# Fitting an antibody to Veg protein

A binder for this site on Veg protein, from Lactobacillales, has to cover greasy helical side chains while also satisfying the charged and polar groups on neighbouring strands and loops.

Target sequence: MASNIRAIKQVLDQYLGKTLKVTAELGRNRVRESNGVLCETYPSVFIIELGNESSIDRISYSYTDILTKEIVLSYEDEELSF

Starting antibody Fv: VH: QVQLVQSGAEVKKPGSSVKVSCKASGGFFFLFVISWVRQAPGQGLEWMGSIDVNFGTTNYAQKFQGRVTITADESTSTAYMELSSLRSEDTAVYYCARPLLKWMAHWGQGTLVTVSS VL: DIQMTQSPSSVSASVGDRVTITCRASQGIDYGLNWYQQKPGKAPKLLIYAASNLQSGVPSRFSGSGSGTDFTLTISSLQPEDFATYYCQQHYDGYTFGQGTKVEIK

Folding the sequences together gives this model.
């Protein structure tokens, strides 16, 4: 688990400053796809910044969200090589 | 890019078992769910079951419960599907597939299993 | 089990035609439906996920719609490479594929 999280972080470190697409499940088998800039990577979480009309939202995700298949990350329409 | 490569075609006698392999590359295998889907000649697709590699949890279609065993070996990045008590009706192409969330985005090339006496 | 019924079972069409394939679930599945294309001797290829989302690399002439029990795959202008068999697949409870719709050259 800890080594799997570190491996995911190592890949994400290469995408700092890049725009990623986050695909997440919503209720009723819907999905939400959002584009945001990968701003920061910490040992257990990473931060995506959404540049919206009125404000910039910063959303924290755990690397565990990737492990549990709560989210999928893509860069330029390709799933990140996790 | 994720790639799934399956073992070669097999010919089996009724009553025996078959074990098909699915070797994954192009990602972290521990993040994968591997599903198995079969297709009899001239027929549609039929989901058999899946394994979540990280957690080791399996889910089997009711039709195959008790006859199918799905396993994964992280050291070789390989998933396996074993089907026992084979009958002629089990003649099919067996696919492995890797879902992203709940859609089968990546597929192996298929393995023909022929059951004949 | 949730049963998925596709209509029609086959369609003859010409290049440039608009083709519509429907898929009906035996119970409500919300948006839990995918569409796949399969050519002879090949593995299926994902086209549409979660009823209406276009998979990366799939041409925009493909579209999906629907929710609940009734779903539609539309090819707005059929191309030569689109002659294939199409399957819907639910993921609301387990996984069930429709029986397939073969799109043939007229």
């Amino acid at each position: 688990m800890a080594s799997n999280i570190r491996a995911i972080k190592q890949v994400l470190d290469q995408y700092l400053g890049k725009t990623l697409k986050v695909t997440a499940e919503l209720g009723r088998n819907r999905v939400r796809e959002s584009n945001g800039v990968l701003c920061e990577t910490y040992p257990s979480v990473f931060i995506i910044e959404l540049g919206n009309e009125s404000s910039i939202d910063r959303i924290s995700y755990s690397y565990t969200d990737i492990l549990t298949k709560e989210i999928v990350l893509s860069y330029e329409d390709e799933e990140l090589s996790f | 890019q994720v790639q799934l490569v399956q073992s070669g075609a097999e010919v089996k006698k009724p009553g025996s078992s078959v074990k098909v392999s699915c070797k994954a590359s192009g990602g972290f295998f521990f993040l994968f769910v591997i599903s198995w889907v079969r297709q009899a000649p001239g027929q549609g697709l039929e989901w058999m079951g899946s394994i979540d590699v990280n957690f080791g949890t399996t889910n089997y279609a009711q039709k195959f419960q008790g006859r199918v065993t799905i396993t994964a070996d992280e050291s070789t990045s390989t998933a396996y599907m074993e089907l026992s008590s084979l009958r002629s009706e089990d003649t099919a192409v067996y696919y492995c597939a890797r879902p992203l969330l709940k859609w089968m985005a990546h597929w192996g090339q298929g393995t023909l299993v022929t059951v004949s006496s | 089990d949730i049963q998925m019924t596709q209509s029609p079972s086959s369609v003859s069409a010409s290049v440039g035609d608009r083709v519509t394939i429907t898929c009906r679930a035996s119970q409500g599945i919300d948006y839990g439906l995918n569409w796949y294309q399969q050519k002879p001797g090949k593995a299926p290829k994902l086209l549409i996920y979660a009823a209406s989302n276009l998979q990366s690399g799939v041409p925009s002439r493909f579209s999906g719609s629907g929710s609940g029990t009734d779903f539609t795959l539309t090819i707005s202008s059929l191309q030569p490479e689109d002659f294939a068999t199409y399957y819907c697949q639910q993921h609301y409870d387990g996984y069930t594929f429709g029986q397939g719709t073969k799109v043939e050259i007229k």

Every structure and effect described here comes from a computer prediction, not an experiment. Numbering runs sequentially along each chain. Antibody residues are marked heavy or light, and all others belong to the target. Each candidate is built on and compared with the reference, the best design so far.

## The helical patch and its surroundings

Problem. Heavy Phe30 rests on Asn4 and Leu67, and heavy Leu100 on Glu79. Light Tyr31 lies against Arg30 and shares a backbone hydrogen bond with Arg28. What follows from heavy Phe30→Leu, heavy Leu100→Met and light Tyr31→Phe?

Solution. The candidate scores far below the reference. Light Phe31 keeps its contacts and heavy Met100 adds Val72, but heavy Leu30 leaves Leu67 and only grazes Asn4. Lost helix coverage may be the cause.

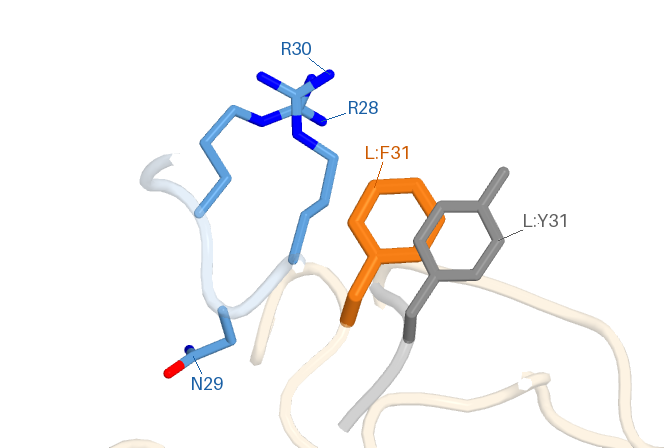
Light Tyr31→Phe beside Arg28, Asn29 and Arg30, with the old side chain gray, the new orange and the target blue. Here and below, any dashes link polar atoms that lie close in one sampled model; the text counts only contacts that most of the models share.

Problem. Heavy Leu31 nestles among Ile8, Ile66, Leu67 and Phe82, and light Asp30 touches Arg28. How do heavy Leu31→Val, heavy Phe30→Asn and light Asp30→Gln fare?

Solution. They are expected to hurt badly, and no reliable pose emerges. Shrinking two adjacent hydrophobic residues, and making one polar, plausibly underfills the patch.

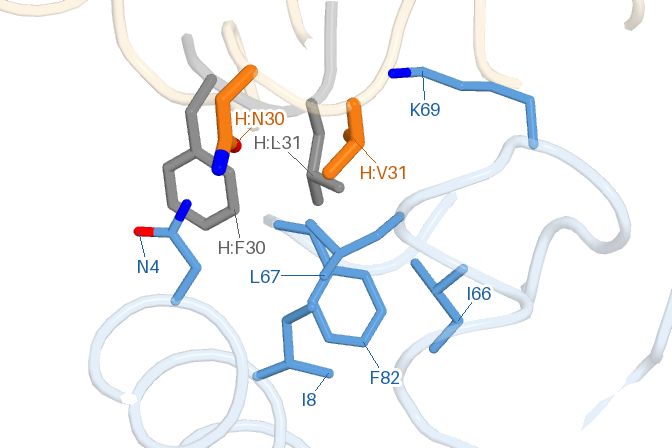
Heavy Leu31→Val and Phe30→Asn, overlaid on the earlier pose near Asn4, Ile8, Ile66 and Leu67.

Problem. Heavy Arg98 forms a salt bridge with Glu79, heavy Trp103 covers Thr23 and Val31, and light Gly32 grazes Asn29. What about heavy Arg98→Tyr, heavy Trp103→Gln and light Gly32→Thr?

Solution. By the model, binding is far less likely. Placement is uncertain, so the lost charge, lost ring and added bulk all remain suspects.

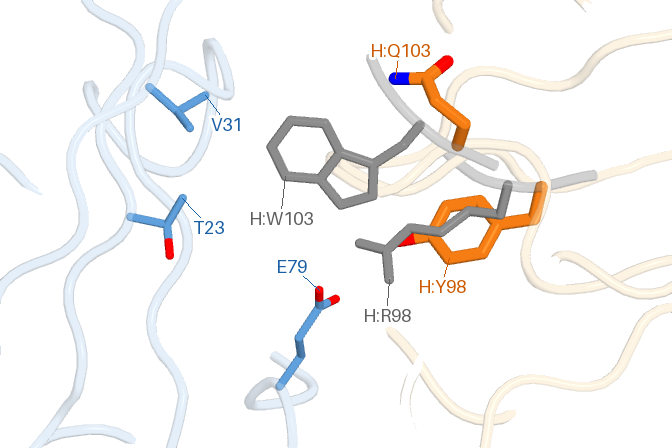
Heavy Trp103→Gln and Arg98→Tyr with Thr23, Val31 and Glu79.

Problem. Light Tyr92 only brushes Asn29. What happens when light Tyr92→Asn accompanies heavy Phe30→His and light Asp30→Gln?

Solution. The result is a poorer predicted binder. Light Asn92 hydrogen-bonds to Asn29 and heavy His30 to Asn4, while light Gln30 still touches Arg28. However, the histidine misses Leu67, heavy Leu31 loses Ile66, and heavy Phe28 loses its backbone bond to Phe82. The new polar contacts apparently cannot repay these losses.

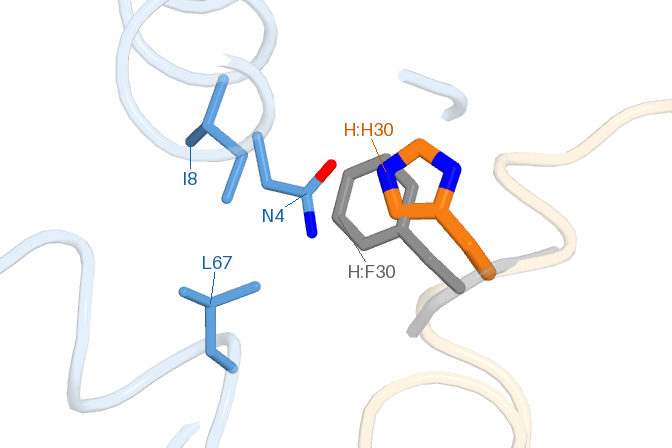
Heavy Phe30→His near Asn4, Ile8 and Leu67.

## The charged rim and helix contacts

Problem. Heavy Phe32 barely reaches Phe82, and light Asn53 barely reaches Val31. What do heavy Phe32→Tyr and light Asn53→Lys do?

Solution. They are expected to enhance affinity, and this candidate becomes the reference. Heavy Tyr32 grazes Lys69, and light Lys53 grazes Val31 and Glu33. Attraction to the glutamate may contribute, but such faint contacts explain little.

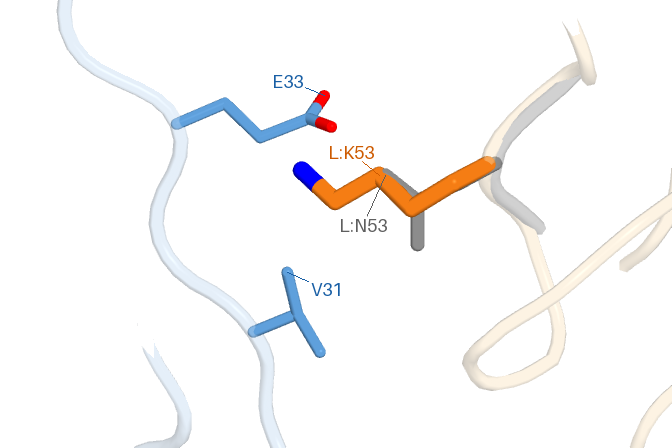
Light Asn53→Lys beside Val31 and Glu33.

Problem. Heavy Asp52 pairs with Lys69, and heavy Asn54 hydrogen-bonds to Asn4. What comes of heavy Asp52→Glu, heavy Asn54→Leu and light Gly32→His?

Solution. Predicted affinity falls sharply, with no dependable pose. Glutamate keeps the charge but lengthens the reach, leucine's side chain cannot hydrogen-bond, and histidine may crowd the glycine's position.

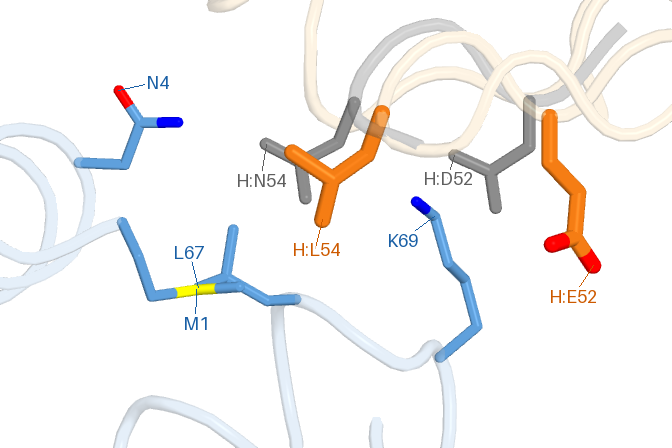
Heavy Asn54→Leu and Asp52→Glu, overlaid on the earlier pose near Asn4, Leu67 and Lys69.

Problem. Heavy Phe28 contacts Ala7, Val11 and Phe82, while light Asp30 now forms a salt bridge with Arg28. How do heavy Phe28→Tyr, heavy Arg98→Phe and light Asp30→Ser compare?

Solution. They score far below the reference and cannot be placed confidently. Two salt-bridging side chains disappear and a hydroxyl is added at a greasy contact, any of which could matter.

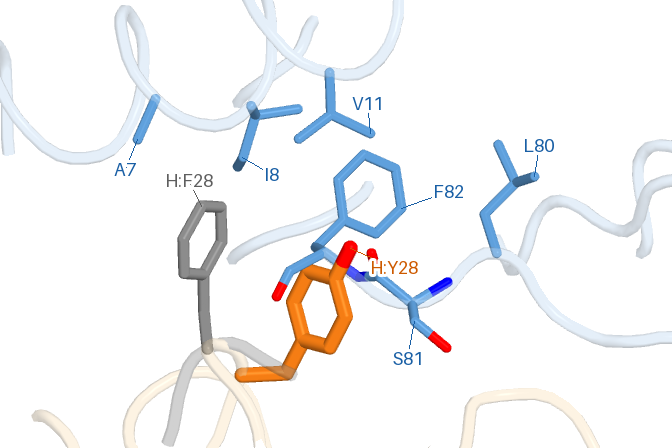
Heavy Phe28→Tyr, overlaid on the earlier pose near Ala7, Val11 and Phe82.

Problem. Heavy Gly27 skims Phe82, and heavy Leu101 sits against Thr23, Lys69, Ile71 and Val72. What is the effect of heavy Gly27→Val, Asp52→Trp and Leu101→Lys?

Solution. A large loss of affinity is expected, and the pose is unresolved. Lys69 plausibly suffers twice, losing its acidic partner and gaining a positive neighbour.

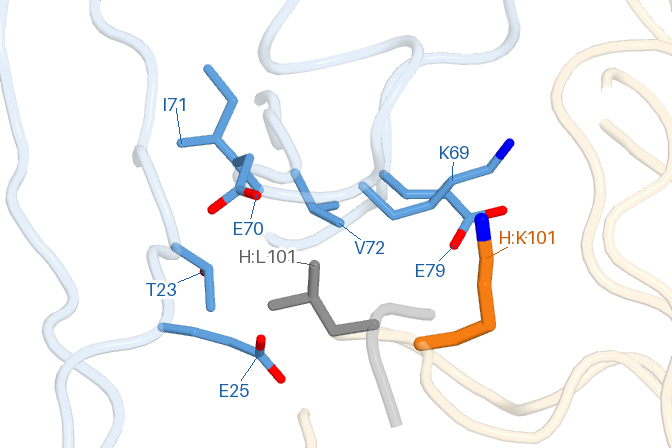
Heavy Leu101→Lys, overlaid on the earlier pose near Thr23, Lys69, Ile71 and Val72.

Problem. Heavy Leu31 occupies the hydrophobic patch, while light Gly32 and light Tyr92 skirt Asn29. How do heavy Leu31→Phe, light Gly32→Glu and light Tyr92→Phe fare?

Solution. This is a much poorer predicted binder, lacking a trustworthy pose. Added bulk at heavy 31 or light 32 could be responsible.

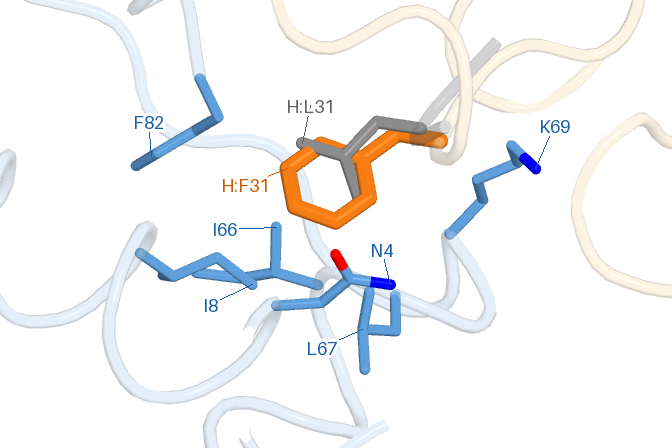
Heavy Leu31→Phe among Ile8, Ile66, Leu67 and Phe82.

Problem. Heavy Phe30 now touches Ile8 as well as Asn4 and Leu67, and light Tyr31 spans Arg28, Asn29 and Arg30. What about heavy Phe30→Trp, heavy Gly27→Ile and light Tyr31→Asp?

Solution. They are expected to hurt. Heavy Trp30 keeps the same partners, and heavy Ile27 still only skims Phe82. Light Asp31 loses the backbone bond and most of the packing, suggesting that an opposite charge is no substitute for a ring beside these arginines.

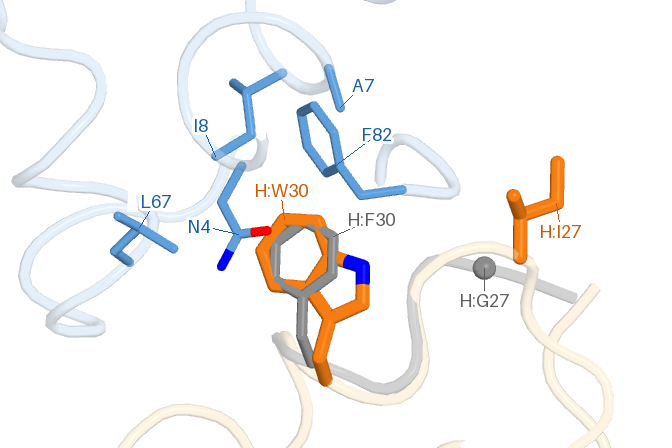
Heavy Phe30→Trp and Gly27→Ile near Asn4, Ile8, Leu67 and Phe82.

## The Asn29 loop and the hydrophobic face

Problem. Light His91 leans on Asn29, which light Tyr92 hardly touches, and heavy Phe28 covers Ala7, Val11 and Phe82. What do light His91→Tyr, light Tyr92→Asp and heavy Phe28→Leu yield?

Solution. The model finds binding more likely, making this the new reference. Light Tyr91 hydrogen-bonds to the backbone of Asn29, and light Asp92 also bonds to that residue. Heavy Leu28 trades Val11 for Ile8 and adds a backbone bond to Ser81. Together these seem to outweigh the loss of heavy Arg98's salt bridge.

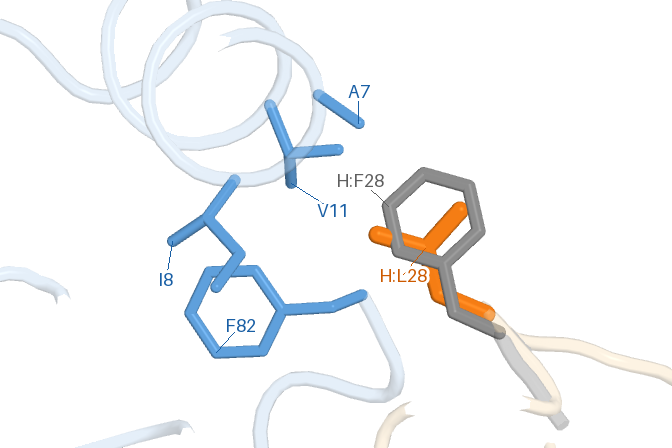
Heavy Phe28→Leu near Ala7, Ile8, Val11 and Phe82.

Problem. Heavy Leu28 touches Ala7, Ile8 and Phe82, light Tyr31 holds Arg28 and Arg30, and light Lys53 lies near Glu33. What follows from heavy Leu28→Ile, light Tyr31→Ile and light Lys53→Glu?

Solution. The candidate scores below the reference. Both isoleucines lose their predecessors' backbone bonds, perhaps because they branch close to the main chain, and light Glu53 puts a like charge beside Glu33. Salt bridges elsewhere reshuffle, with heavy Lys102 losing Glu25.

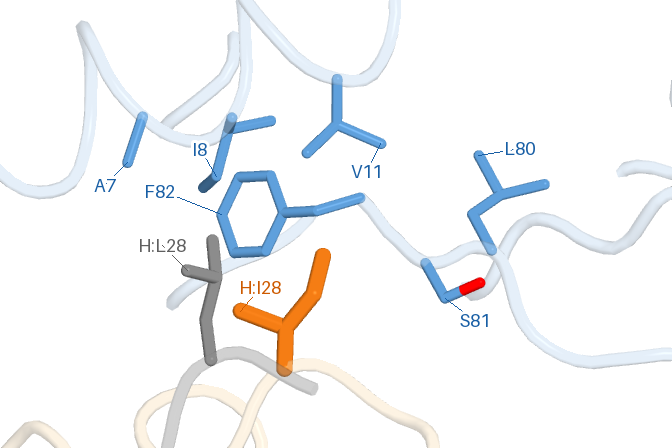
Heavy Leu28→Ile near Ala7, Ile8, Val11 and Phe82.

Problem. Heavy Pro99 and light Leu33 have no steady target contact, while light Ile29 bonds to Asn29 through its backbone. What do heavy Pro99→Gln, light Leu33→Val and light Ile29→Val do?

Solution. They are expected to help, and all carry forward into the reference. Their own contacts are unchanged. Elsewhere, light Lys53 settles on Val31, and heavy Leu28 gains Val11 but leaves Ala7 and Phe82. The contacts offer no clear explanation, though the loops may sit differently.

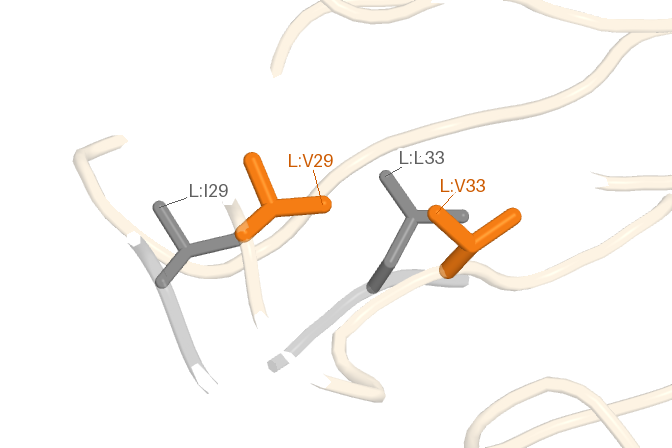
Light Ile29→Val and Leu33→Val, with no target residue near enough to draw.

Problem. Heavy Leu31 still contacts Ile8, Ile66, Leu67 and Phe82. How does heavy Leu31→Asp fare with light Tyr31→Met and Gly32→Leu beside the Asn29 loop?

Solution. Binding becomes far less likely by the model, which finds no convincing pose. Burying a carboxylate among hydrocarbons is probably costly, though both light substitutions may contribute.

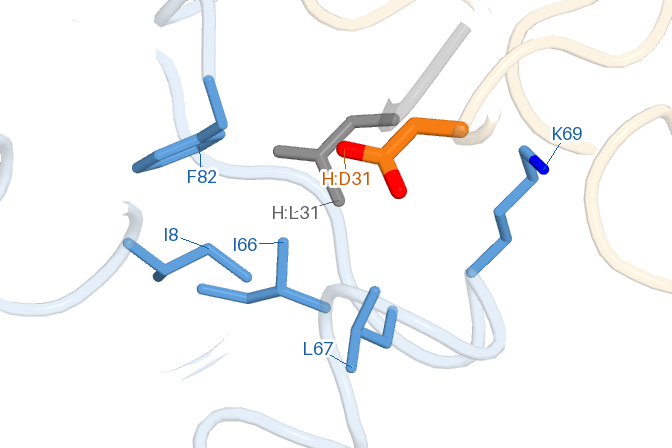
Heavy Leu31→Asp among Ile8, Ile66, Leu67 and Phe82.

Problem. Heavy Leu101 now rests on Glu25 and Val72. What happens when heavy Leu101→Phe joins heavy Leu31→Phe in the hydrophobic patch?

Solution. The pair is expected to reduce affinity. Heavy Phe101 adds Thr23 and Ile71, but heavy Phe31 exchanges Ile8 and Leu67 for Lys69 and Ser81. Heavy Leu28 slips off Ile8 and Val11, and heavy Lys102 loses its salt bridge. The larger rings appear to displace useful contacts.

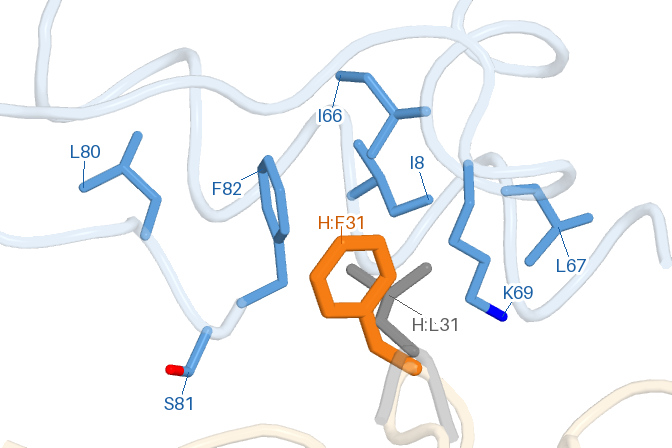
Heavy Leu31→Phe near Ile8, Ile66, Leu67, Ser81 and Phe82.

## The whole interface

The best design carries heavy Phe28→Leu, Phe32→Tyr and Pro99→Gln, with light Ile29→Val, Leu33→Val, Asn53→Lys, His91→Tyr and Tyr92→Asp. It is a far better predicted binder than the start, and its interface is modelled confidently.

Final sequence: VH: QVQLVQSGAEVKKPGSSVKVSCKASGGLFFLYVISWVRQAPGQGLEWMGSIDVNFGTTNYAQKFQGRVTITADESTSTAYMELSSLRSEDTAVYYCARQLLKWMAHWGQGTLVTVSS VL: DIQMTQSPSSVSASVGDRVTITCRASQGVDYGVNWYQQKPGKAPKLLIYAASKLQSGVPSRFSGSGSGTDFTLTISSLQPEDFATYYCQQYDDGYTFGQGTKVEIK

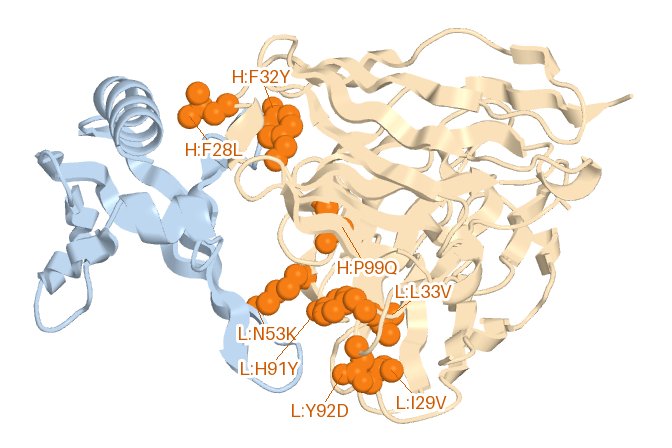
The final complex, with the target pale blue, the antibody pale orange and substituted side chains as orange spheres.

Because substitutions come in groups, no single one is proven responsible. On the helices, the predictions favor hydrophobic side chains of matched size: heavy Leu28, Phe30 and Leu31 over Ile8, Val11 and Leu67. On the strands, they favor heavy Leu101 against Val72 and heavy Trp103 against Val31.

Around these, they favor complementary polar groups: heavy Asp52 for Lys69, heavy Asn54 for Asn4 and heavy Lys102 for Glu25. At the target's loop, they favor light Asp30 and Tyr31 against Arg28 and Arg30, with light Tyr91 and Asp92 hydrogen-bonding to Asn29.

They disfavor polar or resized side chains at heavy 30 and 31, and like charges beside Lys69 or Glu33. Light Gly32 also looks best left alone, since every candidate that gives it a side chain loses a reliable pose.